# Tuning a minibinder for the ATP phosphoribosyltransferase regulatory subunit

The target is the bacterial ATP phosphoribosyltransferase regulatory subunit, or possibly one domain of it.

Target sequence: MHFVVLGHYQLLDALLDKSLQTPDILSMIEERNLSGLVTYLSTEHPIVQILKENTQQQLNVLEHYIPNDHPALVELKIWERWLHKQGYKDIHLDITAQPPRSYYTGLFIQCHFAENESRVLTGGYYKGSIEGFGLGLTL

Starting binder sequence: NPRQLAALVKIEGDTIKALVSVDGVDSEVPVVEDPDVEEPFPIAPDEPGIWVEVDANDPDAPPVARAKRSDANQ

Structure prediction before any mutation:
Amino acid sequence: MHFVVLGHYQLLDALLDKSLQTPDILSMIEERNLSGLVTYLSTEHPIVQILKENTQQQLNVLEHYIPNDHPALVELKIWERWLHKQGYKDIHLDITAQPPRSYYTGLFIQCHFAENESRVLTGGYYKGSIEGFGLGLTL
Amino acid sequence: NPRQLAALVKIEGDTIKALVSVDGVDSEVPVVEDPDVEEPFPIAPDEPGIWVEVDANDPDAPPVARAKRSDANQ
């Protein structure tokens, strides 16, 4: 069995006001520090509500907090459907990741393989002088 | 409107193929080794990677999958 982690580098801006994107709050998000986030954002904040859910359910919950036509949600749902078509059913959302490079601005993926736990496929959409999707495979 | 690009690899025994979807059209694309691939390339620096490219200005151009081997032993 293997599982897939999906995310989108535009999600944070969709869920959290720019004025609240301070180093401390971003660090709490990355660490999934719910008690810290409740203190600064409130229990009802979308970030807190999403992070409380099992990661397999977070994509379903996300639909309640951002517009259905938001590019991040549209792309995540397209990828979810495409992954299901390819036979990957165990899909997790990660709202916490920051882009490793500035030109990665969209969808990202991490695939984990049951037959080899050391093997991880990572990928991300970018748009620079060319448009592409970079995939790194760890042996 | 940006193109809808999805890409993944499938490992079949000793073979690695790129699975690509461009605007909802699925294809299997052979991975071609290209030692001269420039950034952007793997998400993590210095990892071996497969790069799927789409020509945003030519919708009829097929996607291309290129591989760069790990530099760990270079």

Every structure and every shift in binding described here comes from computation, not experiment.

## The binder's first and fourth strands

What happens when the starting binder, the first parent, receives L8W in its first strand and V52E in its fourth?

The predicted effect is negative. In the parent, Leu8 rests against the target's Trp82, Tyr88 and Leu121, and Val52 forms a backbone hydrogen bond with target Phe133. The candidate cannot be placed reliably on the target, so its contacts are unknown and neither edit can be singled out.

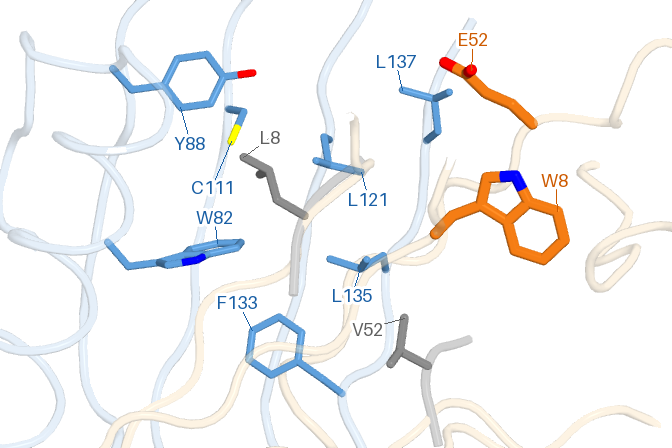
L8W and V52E laid onto the parent's pose, with old side chains in gray, new ones in orange and target residues, including Trp82, Tyr88 and Phe133, in blue. The close-ups each come from a single predicted structure, whose polar contacts are dashed; the text follows the consensus of the predictions, so the two can differ.

How does the binder fare with A7E, E39V and E53N?

It is a far poorer predicted binder, and the parent stays. Binder Ala7 originally touches target Phe133, binder Glu53 lies against target Ile130, and the binder's loop residue Glu39 has no lasting contact. No dependable arrangement emerges for the candidate. A charge beside an aromatic ring could be costly at position 7, but that is only an inference.

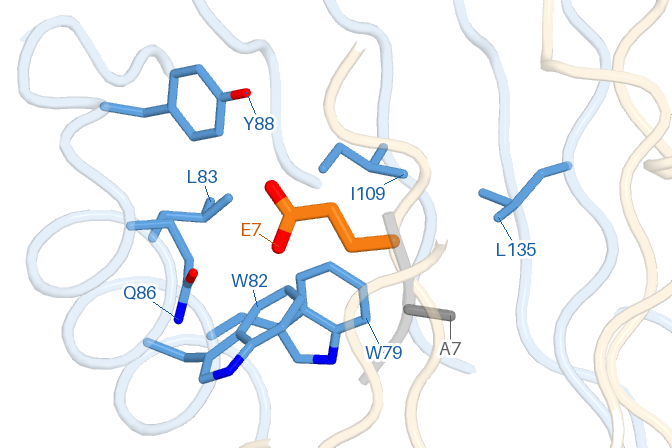
A7E overlaid on the parent's pose, with target Trp79, Trp82, Leu83 and Leu135.

What does P48N do in the binder's fourth strand?

The calculation favors it, and this candidate becomes the parent. Pro48 only grazes the target's Gly136 and Leu137, whereas Asn48 makes a backbone-to-backbone hydrogen bond with Leu137. Proline has no amide hydrogen to donate, so the benefit plausibly comes from freeing the backbone to pair with the target's strand.

Nearby, binder Glu47 gains a salt bridge to target Arg101, and binder Ile50 settles against target Leu135. In exchange, binder Ile43 leaves target Tyr104, and binder Val54 loses its backbone bond to target Glu131.

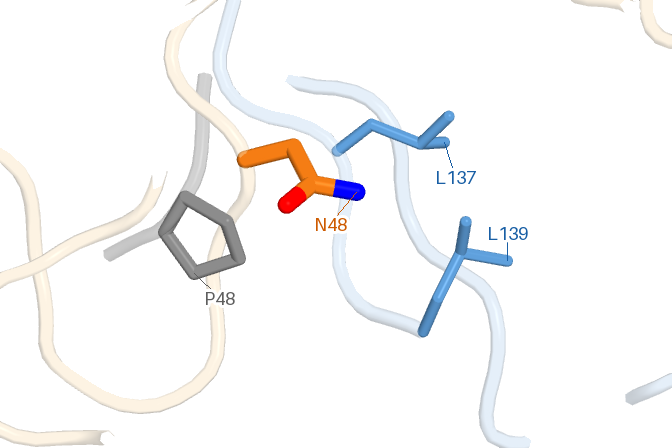
P48N beside target Leu137 and Leu139.

Where does a candidate carrying A7G, A44L and V52R stand?

It is far inferior by the score and is set aside. The parent's Ala7 and Val52 both engage target Phe133, through packing and backbone pairing respectively, while its loop residue Ala44 brushes target Arg101. The candidate's placement is too uncertain for contacts to explain the result.

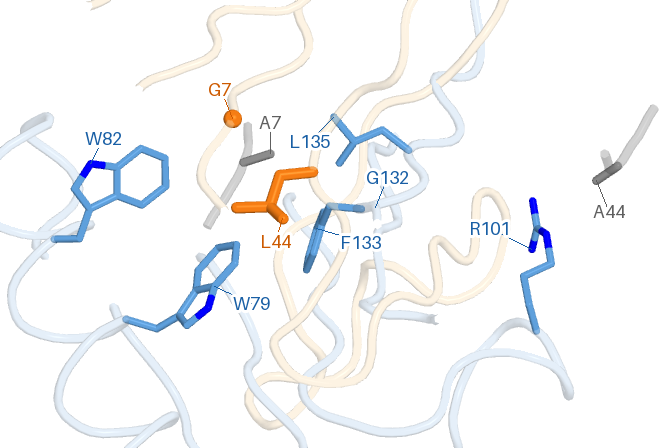
A7G and A44L superimposed on the parent's pose, with target Trp79, Arg101 and Phe133.

## The target's helix and the binder's loops

What follows from D26M in the binder's third strand?

The candidate is disfavored by the calculation, so Asp26 stays. The aspartate hydrogen-bonds to Trp82 and forms a salt bridge with Lys85, both on a target helix. Methionine lies against Trp82 but makes neither polar link. Contacts also shift elsewhere, including loss of the bridge from binder Glu47 to target Arg101. Nonpolar packing seems an inadequate substitute for the charge pair at position 26.

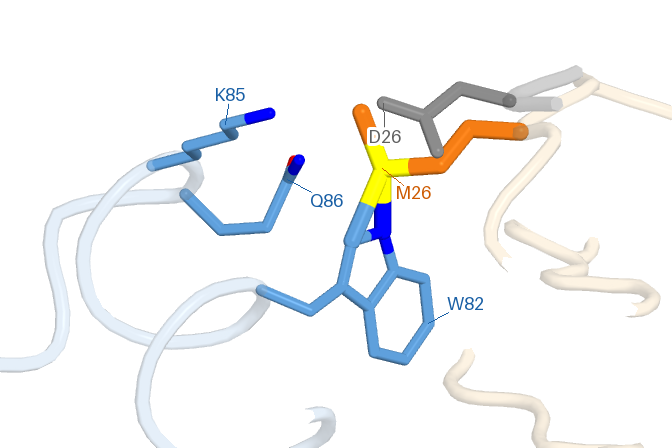
D26M with target Trp82, Lys85 and Gln86.

How do A6L in the first strand and S70N in the fifth affect the binder?

Together they give a better predicted binder, and both are carried forward. Binder Ala6 already touches the target's Trp79 and Trp82, and leucine keeps both while reaching Ile78. Binder position 70 goes from no stable contact to a glancing one with target Leu139. New hydrogen bonds also join the binder's Leu5 backbone to target Tyr125 and its Glu53 to target Tyr126. Fuller coverage of the helix's hydrophobic face is the likelier explanation, although this candidate does not separate the edits.

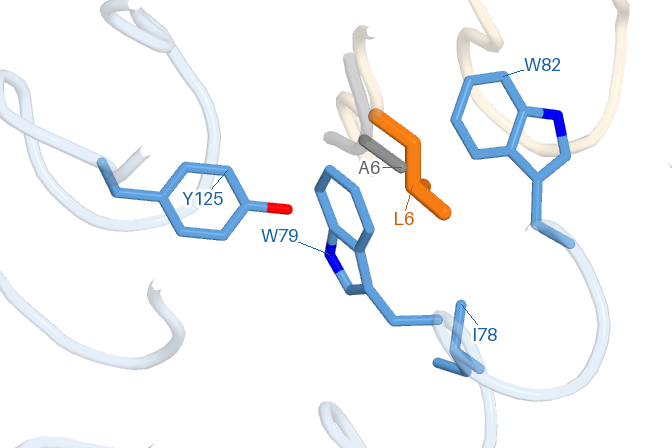
A6L among target Ile78, Trp79, Trp82 and Tyr125.

What is the result of combining the loop edits Q4V and F41E with the strand edit V9L?

The predicted effect is strongly negative, and the parent is kept. Binder position 4 still meets target Ile78, and Leu9 extends the valine's contact with target Leu121 to Leu135 and Leu137. Binder Phe41, however, nestles among the target's Arg101, Tyr104, Tyr126 and Gly134, and glutamate holds on to none of them. Losing that aromatic packing is a reasonable suspect, though the other edits may contribute.

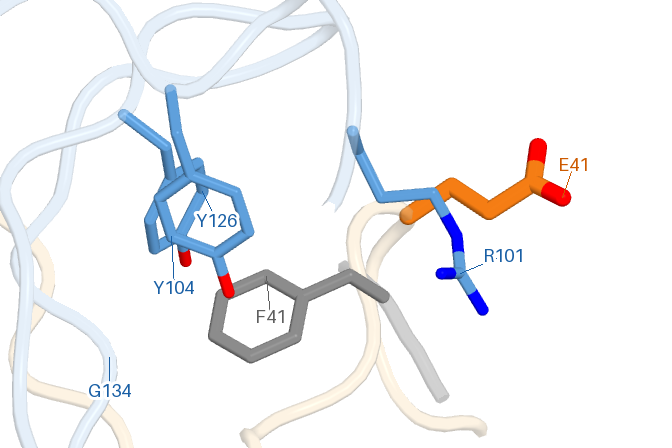
F41E with target Arg101, Tyr104, Tyr126 and Gly134.

## Hydrophobic packing along the strands

How does a candidate with A7L, I50F and W51L compare with the parent?

It is heavily disfavored by the calculation. Binder Leu7 adds target Leu135 to the alanine's contact with Phe133. Binder Phe50 keeps the isoleucine's links to target Leu135 and adds Leu137, while position 51 still touches target Tyr126. Yet backbone bonds vanish between binder Asp46 and target Leu139 and between binder Val52 and target Phe133, and binder Phe41 leaves Tyr126. The altered bulk may pry the paired strands apart.

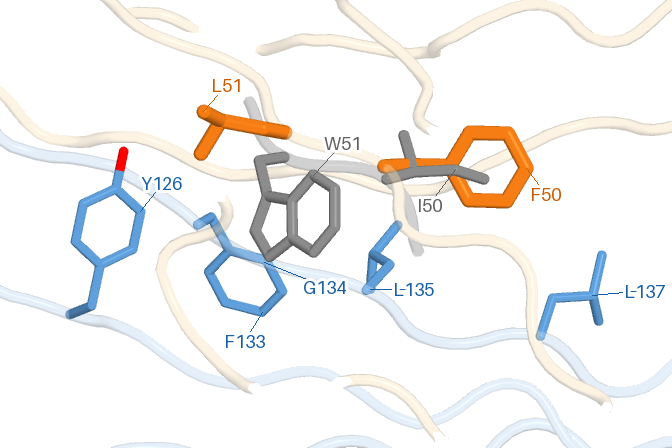
I50F and W51L near target Tyr126, Phe133, Leu135 and Leu137.

What about I50L alone?

This candidate is inferior by the score, so Ile50 remains. Both residues pair with the backbone of target Leu135 and pack against it, so the contacts do not explain the difference. Isoleucine branches close to the backbone and generally suits strands better than leucine does, which may matter here.

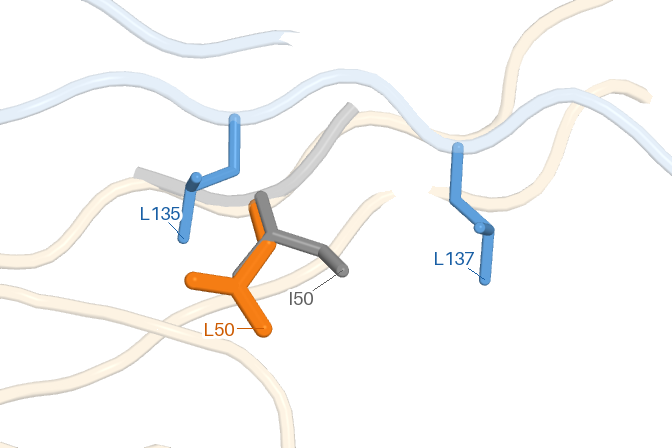
I50L next to target Leu135 and Leu137.

What does L6G do in the first strand?

It yields a much poorer predicted binder, and Leu6 is retained. The leucine covers the target's Ile78, Trp79 and Trp82, while glycine only skims target Trp79 and Phe133. The binder's Leu5 and Asp46 also lose their hydrogen bonds to target Tyr125 and Leu139, respectively. This single edit supports the value of a sizeable nonpolar side chain at position 6, though glycine's flexibility may also loosen the strand.

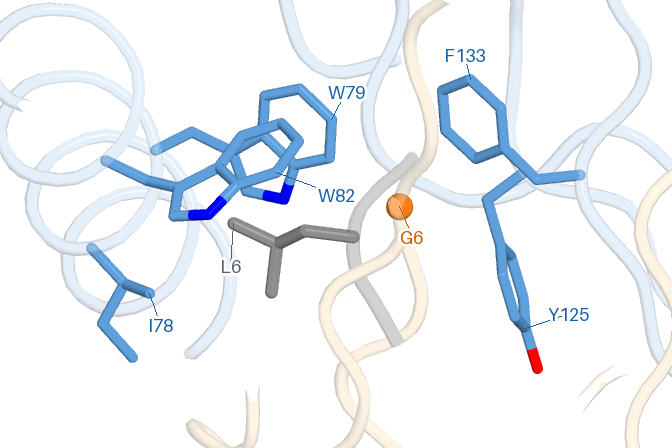
L6G with target Ile78, Trp79, Trp82 and Phe133.

How does L8W fare without V52E?

Its predicted effect is negative, and Leu8 stays. In this parent the leucine touches the target's Trp82, Leu83 and Tyr88. Tryptophan keeps these and reaches target Ile109, Cys111, Leu121, Phe133 and Leu135 as well. Meanwhile binder Leu5 leaves target Phe133, binder Ile11 leaves target Arg119, and binder Asp46 unpairs from target Leu139. The large ring appears to win its contacts at the expense of the surrounding fit.

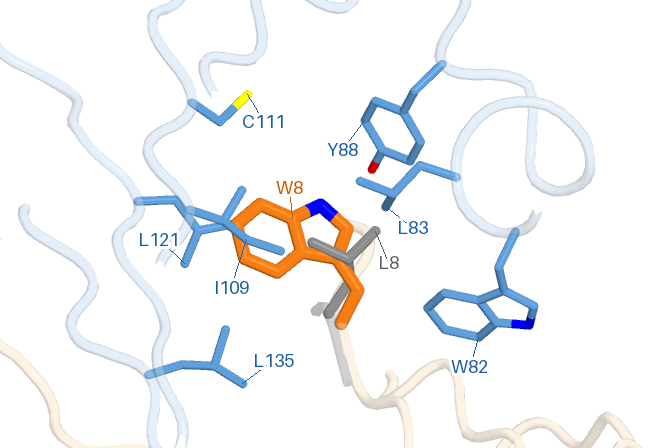
L8W among target Trp82, Leu83, Tyr88, Ile109, Cys111 and Leu121.

What comes of A7L, I11L and N48P together?

The candidate is far inferior by the score and is dropped. In the parent, Ala7 meets target Phe133, Ile11 lies against target Arg119 and Leu137, and Asn48 pairs with the Leu137 backbone. There is no trustworthy model of the new complex. Restoring proline would be expected to undo that pairing, but its share of the loss is unknown.

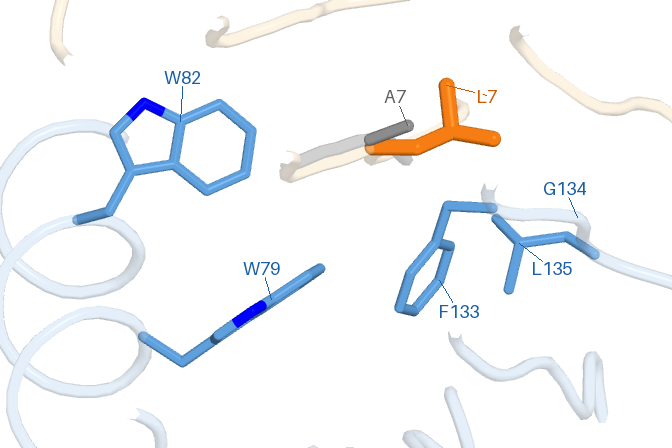
A7L with target Trp79, Trp82, Phe133 and Leu135.

## The helix face and the strand edge

What is the effect of D26H, opposite the target's helix?

The calculation strongly disfavors it, leaving Asp26 in place. Histidine keeps a hydrogen bond to target Trp82 and packs against it, but lacks the aspartate's salt bridge to target Lys85. Binder Leu5 also loses its bond to target Tyr125, and binder Glu53 its packing with target Tyr126. Since methionine and histidine both forfeit the bridge, negative charge is probably what this position needs.

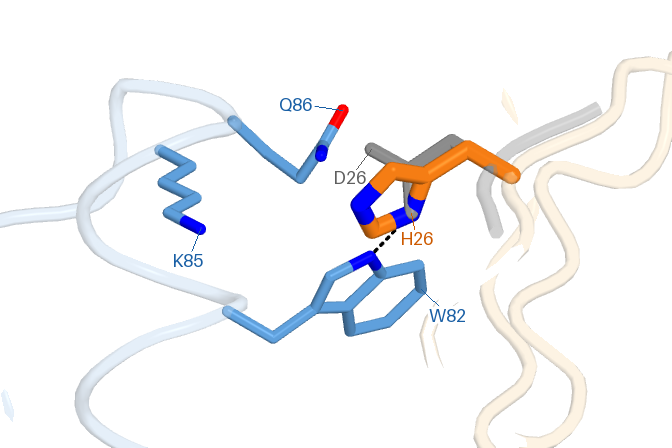
D26H beside target Trp82, Lys85 and Gln86.

How does the binder respond to R3I, D46G and N48L?

The predicted effect is positive, and all three edits pass to the new parent. Binder position 3 has no persistent target contact before or after. Gly46 and Leu48 preserve the backbone bonds to target Leu139 and Leu137, respectively, showing that the modelled pairing at position 48 does not require asparagine.

Binder Glu47 regains its salt bridge with target Arg101, while the binder's Leu5, Ala7 and Trp51 give up packing with target Gly132, Phe133 and Tyr126. The bridge may help, but no single edit can take the credit.

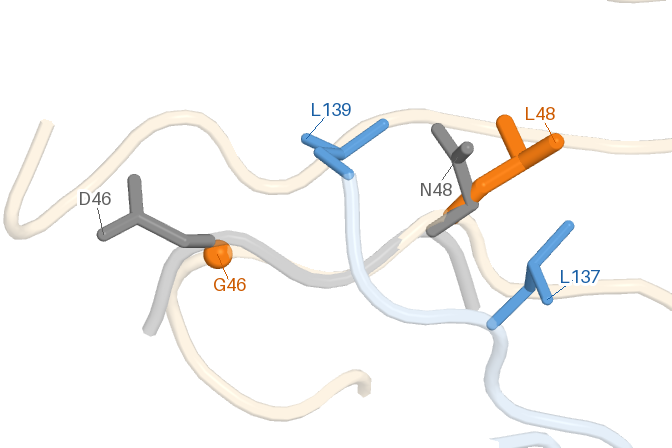
N48L and D46G alongside target Leu137 and Leu139.

Where do Q4I, V20M and G49F leave the design?

The candidate is a far poorer predicted binder and is not kept. Binder position 4 still rests on target Ile78, and position 20 still hardly reaches target Trp82. Gly49 makes only faint contact with target Leu135, whereas phenylalanine presses against it and Gly134. Some strand contacts are gained, but binder Phe41 loses Gly134, and binder Pro42 loses both its hydrogen bond and its packing with target Tyr103. The new ring may crowd out this binder loop.

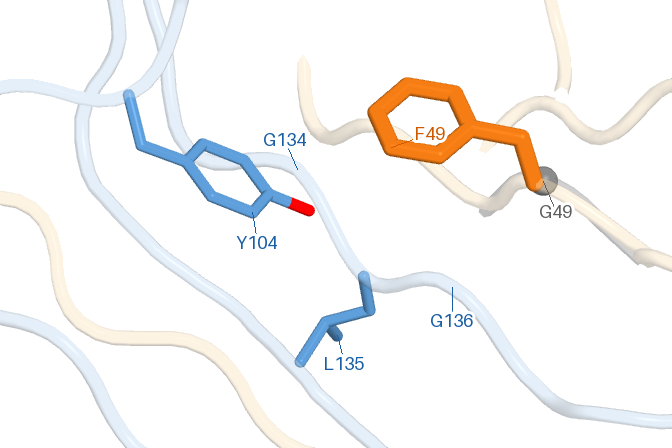
G49F with target Tyr104, Gly134, Leu135 and Gly136.

What happens with L6V, V9W and N70F?

The predicted effect is large and negative, so the parent stands. Binder Val6 keeps target Trp79 and Trp82 but falls short of Ile78. Binder Trp9 adds target Leu135 to the valine's contact with Leu121, and position 70 loses its light touch on target Leu139. Despite gains elsewhere, binder Leu8 parts from target Leu121, and binder Ile11 from target Phe113 and Arg119. Shorter reach at position 6 and crowding at position 9 could both contribute.

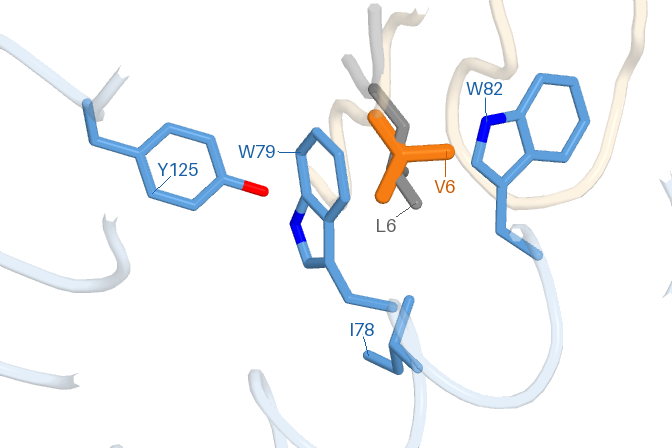
L6V with target Ile78, Trp79, Trp82 and Tyr125.

## The whole interface

The best design is the candidate that adds R3I, D46G and N48L to the earlier accepted edits. It differs from the start by R3I, A6L, D46G, P48L and S70N, and it is a far better predicted binder, with a confidently modelled interface.

Final sequence: NPIQLLALVKIEGDTIKALVSVDGVDSEVPVVEDPDVEEPFPIAPGELGIWVEVDANDPDAPPVARAKRNDANQ

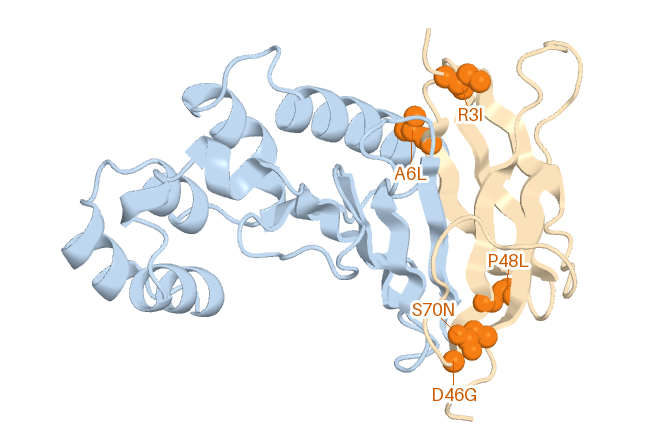
The final complex, with the target in pale blue, the binder in pale orange and side chains that differ from the start as orange spheres.

Against the target's helix, the predictions favor leucine at binder position 6, long enough to span target Ile78, Trp79 and Trp82. They prefer leucine to tryptophan at position 8, and they favor a negatively charged Asp26 opposite target Lys85.

Along the target's strand edge, they favor backbone pairing from binder positions 46, 48 and 50 to target Leu139, Leu137 and Leu135. That calls for a residue with an amide hydrogen at 48, and isoleucine outperforms leucine at 50. The favored model also sets binder Glu47 against target Arg101, binder Ile11 against target Phe113 and Leu137, and the binder's aromatic Phe41 among target Tyr103 and Tyr126, although no single edit tests these roles.

The predictions argue against proline at binder position 48, glycine at 6 and loss of the charge at 26. More tentatively, since these edits come only in groups, they discourage replacing Ala7, putting a charge at 41 or 52, and adding large rings at 9, 49 or 50. Extra packing appears to pay only when the strand pairing and the neighboring contacts survive it.